Engineer: The target is the tail fiber assembly protein from Escherichia coli.

Target sequence: MQKYIFSADKNAFFPVELKIAYQESGEWPDDGIEIDDTVAAEFMKEAPEGKYRGVIDGMPAWIDIPPPTHEEQIAAAMRNKLLQP

Starting minibinder: SSILEEIISLLSPDTALEISPTLIDILADLEEEGDDSEAAEAIMRDLRRIIAALTPYLNREATDPERQRQ

Predicted structure:
């Protein structure tokens, strides 16, 4: 008994037991696939350090966050200083 | 919805993940029993609201690499 479907397009899980409520609001995904409960539990938990959940071959996957470039680090530091009161 | 949101805000996202599958199982069992009483319907309605409120915790944050860096 699968508890969730996964929508690759939305990169999100939806509880199967609430399907009718989601359909009534127009939010049930067209591309949802049933997913093994163990796989769903793995990819719904907080992402491992340095990773985010993405989609590979229509399935959830942990993907490495690229480190920020030196330019991006400088821009973020400048932005933080400009937003300080 | 506001009192439900207040109760859920006391849970960590890890706790929300741990209890959500169990709540889904309980709801499915109650629906299978087919009890049409007013009390049973109220319990099932509240469970649906709780599960629906927990779902955003399960879908947010992990998909945004900017947030993972911060």
């Amino acid at each position: 008994m699968q508890k969730y479907i996964f929508s690759a397009d939305k990169n999100a899980f939806f509880p199967v037991e609430l399907k009718i409520a989601y359909q009534e609001s127009g939010e049930w995904p067209d591309d949802g696939i049933e997913i093994d409960d163990t796989v769903a539990a793995e990819f719904m938990k907080e992402a491992p350090e340095g990773k985010y959940r993405g989609v590979i071959d229509g399935m959830p996957a942990w993907i490495d966050i690229p480190p920020p470039t030196h330019e991006e680090q400088i821009a973020a530091a400048m932005r933080n200083k400009l937003l300080q009161p | 919805s506001s009192i439900l949101e207040e109760i859920i805000s006391l849970l960590s996202p890890d706790t929300a993940l741990e209890i959500s599958p169990t709540l889904i199982d309980i709801l499915a069992d109650l629906e299978e029993e087919g009890d049409d009483s007013e009390a049973a319907e109220a319990i099932m309605r509240d469970l649906r609201r709780i599960i629906a409120a927990l779902t955003p915790y399960l879908n947010r944050e992990a998909t945004d690499p900017e947030r993972q860096r911060q």

Analyst: All the structures and binding outcomes here are computed predictions rather than measurements.

Engineer: The first trial changes the binder's Arg48 to Leu, in helix 3. What happens?

Analyst: It ranks worse, so Arg48 stays. Neither version is placed reliably on the target, so contacts cannot explain the difference.

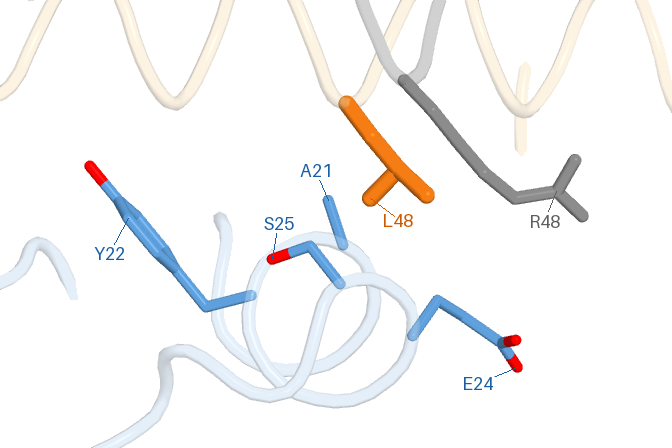
Arg48 to Leu near target Ala21, Tyr22, Glu24 and Ser25, with the old side chain overlaid in gray, the new one orange and target residues blue. Only one of the repeated predictions is pictured each time, with dashes for its possible hydrogen bonds; some don't hold up in repeat predictions, and the text doesn't count them.

Engineer: What about Ala52 to His in helix 3, with Gln68 to Arg in helix 4?

Analyst: That is a predicted gain, and both carry forward. The binder now has a defined position, with His52 against target Leu18 and Tyr22, and Arg68 against target Tyr52. Histidine's ring and arginine's long side chain both offer more packing surface, so either could be responsible.

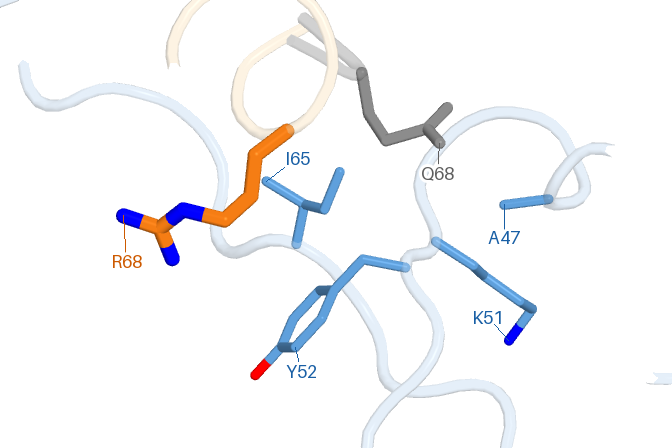
Gln68 to Arg beside target Ala47, Lys51, Tyr52 and Ile65.

Engineer: Next is Ile24 to Arg in helix 2, with Asn59 to Val and Arg60 to Tyr in helix 3.

Analyst: This ranks far worse than the best design so far, and its placement becomes uncertain. Ile24 had packed against target Lys3 and Tyr4, while Asn59 lay against target Ala12 and Phe13, hydrogen-bonding to the latter's backbone. Valine cannot make that side-chain bond, and arginine may repel the lysine. Arg60 had no consistent partner.

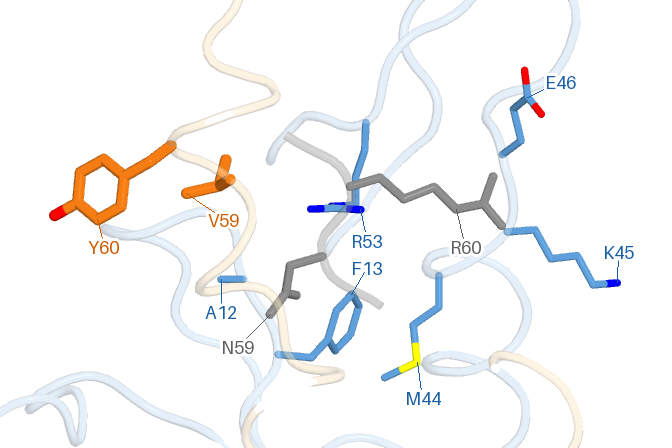
Arg60 to Tyr and Asn59 to Val, overlaid on the earlier complex near target Ala12, Phe13 and Arg53.

Engineer: And Ala28 to Leu in helix 2, with Ile51 to Val and Asn59 to Ser in helix 3?

Analyst: A large predicted loss, with no dependable docking. Ala28 only grazed target Glu17, but Ile51 rested on target Pro15 and Leu18. Valine may cover that nonpolar patch less well, and serine may be too short for Asn59's hydrogen bond.

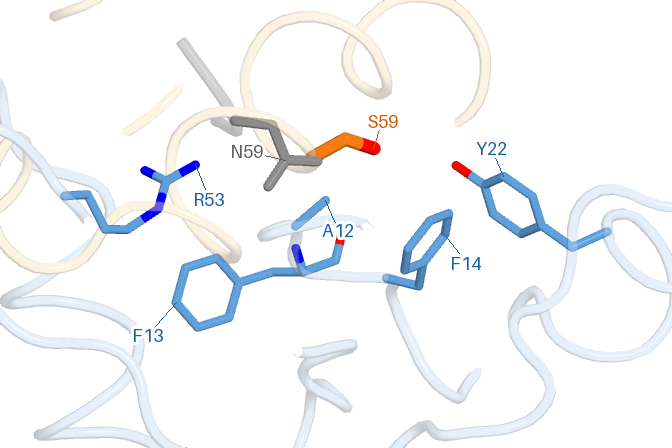
Asn59 to Ser, overlaid on the earlier complex near target Ala12, Phe13 and Arg53.

Engineer: How does Arg48 to Leu fare alongside Arg68 to Pro?

Analyst: The pair is predicted to be very harmful, leaving no clear binding position. Arg48 had brushed target Leu18, and Arg68 had leaned on target Tyr52. Proline could distort helix 4, but Leu48 already ranks worse alone, so proline cannot take all the blame.

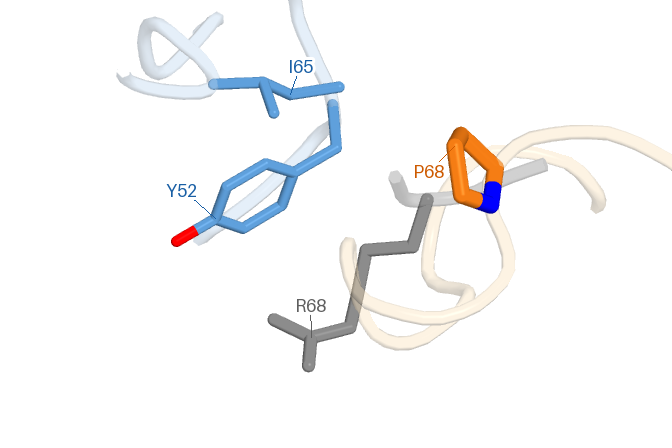
Arg68 to Pro beside target Tyr52 and Ile65.

Engineer: What of Ala28 to Gly and Glu31 to Ser in helix 2, with Arg69 to Gln in helix 4?

Analyst: They rank worse and are dropped. Ser31 removes a negative charge near target Glu17, and binder Glu61 gains contacts with target Ala47 and Arg53. However, position 69 loses its light touch on target Ile65 and Pro66, and Arg68 leaves target Tyr52. Glycine may also loosen the helix, but the cause is unclear.

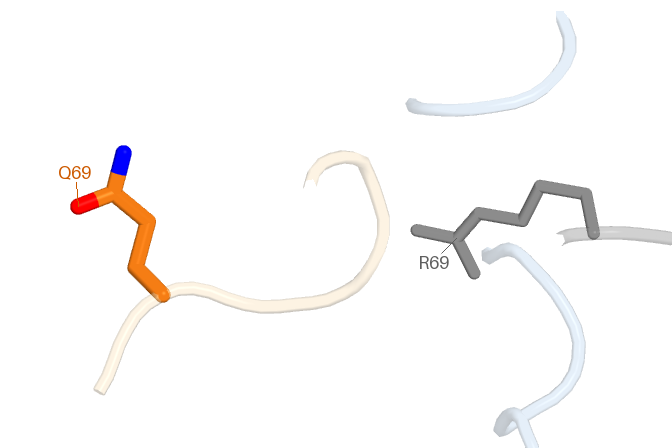
Arg69 to Gln, with no target residue close enough to draw.

Engineer: Suppose we change Ala28 to Lys and His52 to Leu.

Analyst: That is predicted to destabilize the complex greatly, and the binder has no reliable placement. Lysine could in principle pair with target Glu17, but leucine removes the ring that met target Leu18 and Tyr22. That ring may matter, though this trial does not isolate it.

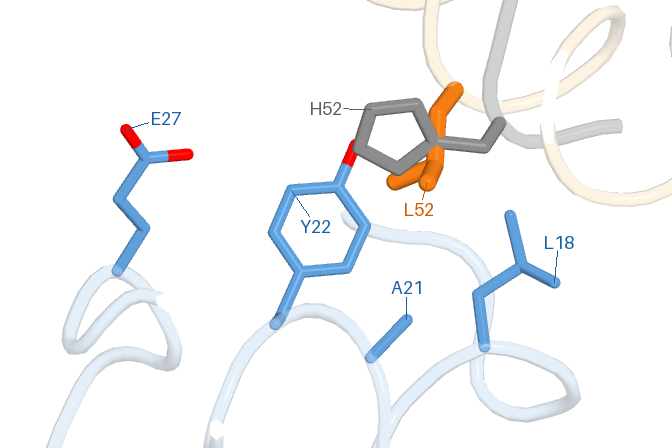
His52 to Leu near target Leu18, Ala21, Tyr22 and Glu27.

Engineer: And Leu27 to Phe alone, in helix 2?

Analyst: It ranks far worse. Leu27 had packed against target Glu17, and with phenylalanine the docking becomes uncertain. Both are hydrophobic, so the likely trouble is fitting a larger, rigid ring.

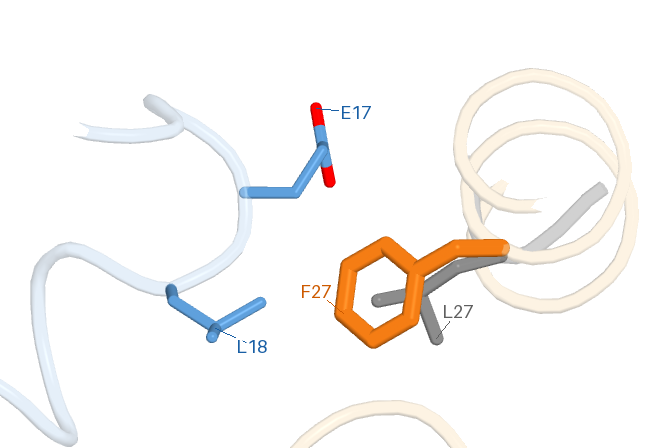
Leu27 to Phe, overlaid on the earlier complex near target Glu17 and Leu18.

Engineer: This trial combines Ser20 to His, in helix 2, with Asn59 to Glu and Arg60 to Gln.

Analyst: The predicted loss is large, and no clear arrangement emerges. Ser20 had hydrogen-bonded to target Tyr4, where histidine may be too bulky. Glutamate also lacks the amide that Asn59 offers the target's Phe13 backbone. Every replacement of Asn59 has fared badly, though always alongside other substitutions.

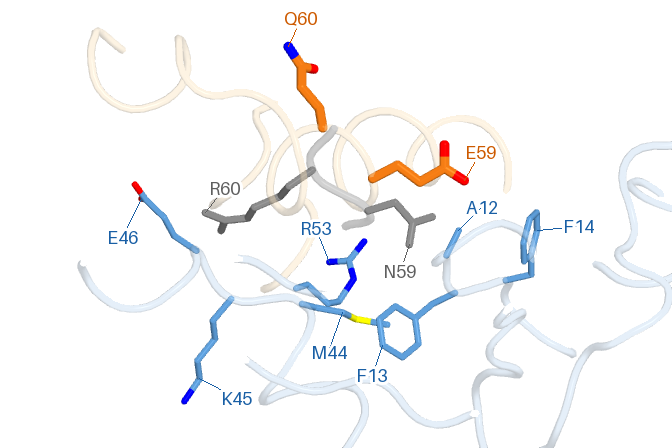
Asn59 to Glu and Arg60 to Gln, overlaid on the earlier complex near target Ala12, Phe13 and Arg53.

Engineer: What does Pro56 to Gln do, in helix 3?

Analyst: It brings a large predicted gain and becomes the best design so far. Neither residue keeps a contact with the target, so the effect is probably indirect: removing proline may let the helix form more regularly. Binder His52 gains a hydrogen bond to target Tyr22, while binder Pro13 and Leu17 reach target Glu46 and Ala41, respectively. Packing is lost between binder Leu58 and target Tyr4, and between binder Arg68 and target Tyr52.

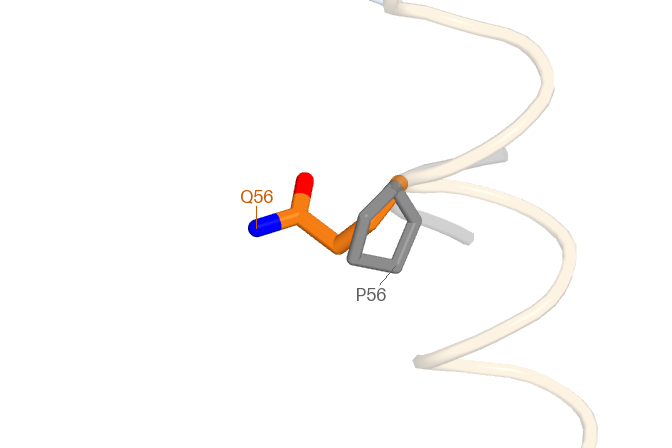
Pro56 to Gln, with no target residue near enough to show.

Engineer: How about Leu58 to Glu, in the same helix?

Analyst: It is predicted to be very harmful. Both residues lie against target Met44, and binder Asp14 even gains a hydrogen bond to the target's Glu46 backbone. The likely cost is burying a charge against nonpolar methionine.

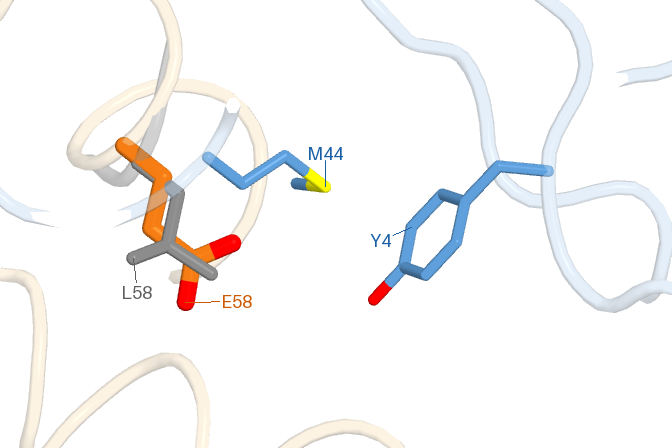
Leu58 to Glu beside target Tyr4 and Met44.

Engineer: Next come Leu17 to Tyr in helix 2, Ile51 to Arg and Arg68 to Met.

Analyst: Together they rank far worse, without a trustworthy placement. Leu17 had nestled against target Ala41, Met44 and Lys45, where tyrosine may crowd. Arg51 brings charge to the patch of target Pro15 and Leu18. Methionine cannot reproduce Arg68's hydrogen bonds to the backbone of target Ala47, Pro48 and Lys51. Any of these could contribute.

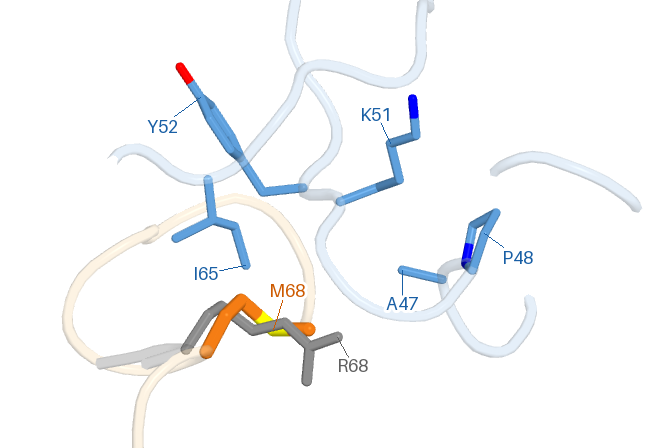
Arg68 to Met near target Ala47, Pro48, Lys51, Tyr52 and Ile65.

Engineer: And Leu27 to Val with Ile51 to Asp?

Analyst: A large predicted loss, with the binding position unresolved. Valine may fall short of target Glu17, and aspartate's charge seems poorly suited to target Pro15 and Leu18. Smaller and charged replacements of Ile51 have all accompanied losses, suggesting a need for nonpolar bulk.

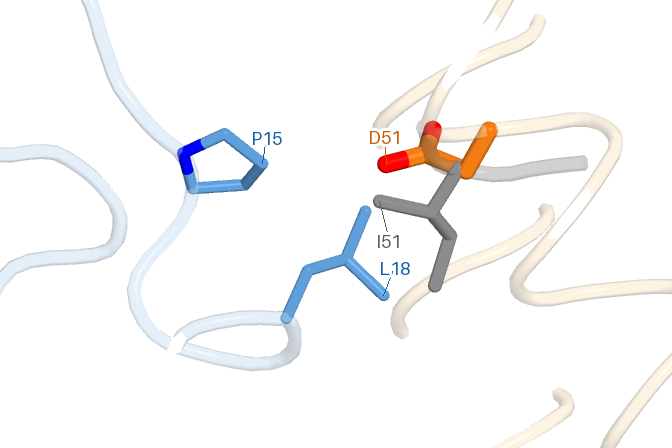
Ile51 to Asp beside target Pro15 and Leu18.

Engineer: What about Leu17 to Val and Pro21 to Phe in helix 2, with Thr63 to Ser in helix 3?

Analyst: They are predicted to stabilize the complex, and all three are kept. Pro21 met only target Lys3, whereas Phe21 also covers target Tyr4, Asp37, Ala41 and Met44. Val17 keeps leucine's partners, and Ser63 only skims the target. Binder Pro13 and Asp14 gain contact with target Lys45, and Asp14 bonds to the target's Glu46 backbone, while binder Ile24 leaves target Glu17. The new ring plausibly helps, but its effect is not isolated.

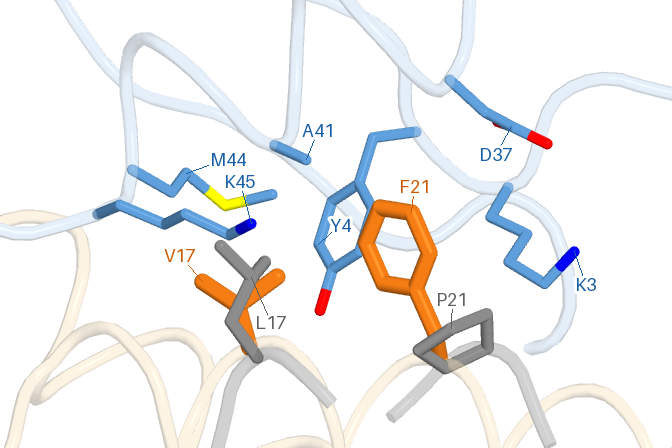
Pro21 to Phe and Leu17 to Val near target Lys3, Tyr4, Asp37, Ala41, Met44 and Lys45.

Engineer: How does Leu10 to Gln fare, in helix 1?

Analyst: It is predicted to be harmless but no better, so Leu10 stays. Neither side chain consistently reaches the target.

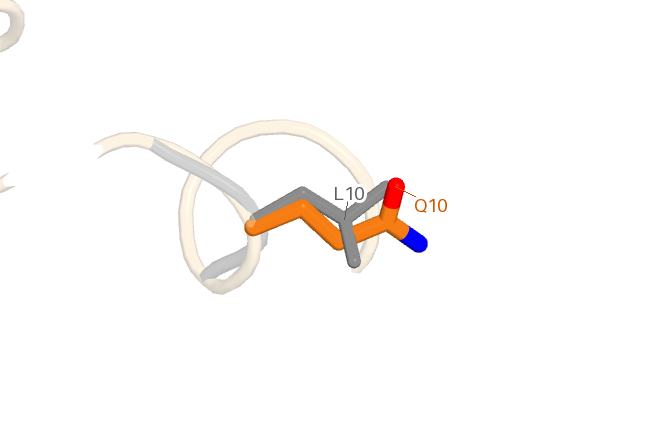
Leu10 to Gln, with no target residue close enough to appear.

Engineer: And Val17 to Leu with Arg68 to Gln?

Analyst: The pair ranks about the same and is not adopted. Position 17 keeps its partners. Gln68 still lies against target Tyr52 and Ile65 but lacks arginine's bonds to the target backbone. Some other contacts disappear, including binder Thr55's hydrogen bond to target Tyr4. Unless the two effects cancel, neither Val17 nor Arg68 seems essential.

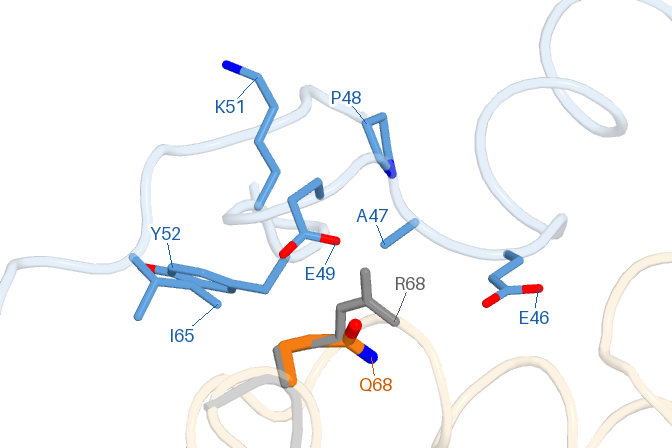
Arg68 to Gln near target Ala47, Lys51, Tyr52 and Ile65.

Engineer: Which design is best overall?

Analyst: The one carrying Leu17 to Val, Pro21 to Phe, Ala52 to His, Pro56 to Gln, Thr63 to Ser and Gln68 to Arg. It ranks far better than the start, with a confidently predicted interface.

Its sequence: SSILEEIISLLSPDTAVEISFTLIDILADLEEEGDDSEAAEAIMRDLRRIIHALTQYLNREASDPERRRQ

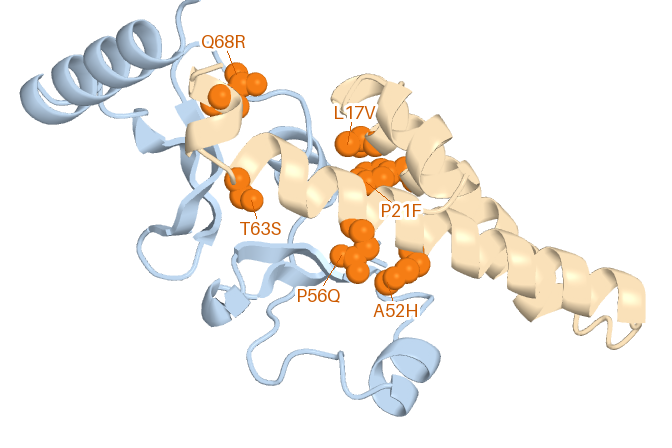
The whole final complex, with the target pale blue, the binder pale orange and side chains that differ from the start as orange spheres.

Engineer: What does this target want from a binder?

Analyst: The predictions favor well-fitted nonpolar side chains on helices 2 and 3. Binder Val17 or Leu17, Phe21, Ile24 and Leu58 cover the surface around target Tyr4, Ala41 and Met44. Binder Ile51 covers target Pro15 and Leu18, while binder Leu27 fits against target Glu17.

They also favor hydrogen-bonding side chains: binder Ser20 and Thr55 for target Tyr4, binder His52 for target Tyr22, and binder Asn59 for the target's Phe13 backbone, though none is tested alone. Binder position 68 appears to accept arginine or glutamine.

The clearest things to avoid in the binder, from single substitutions, are proline at 56, a negative charge at 58, phenylalanine at 27 and, in the starting design, leucine at 48. Combined trials also argue, less firmly, against shrinking or charging Ile51 and against replacing Asn59.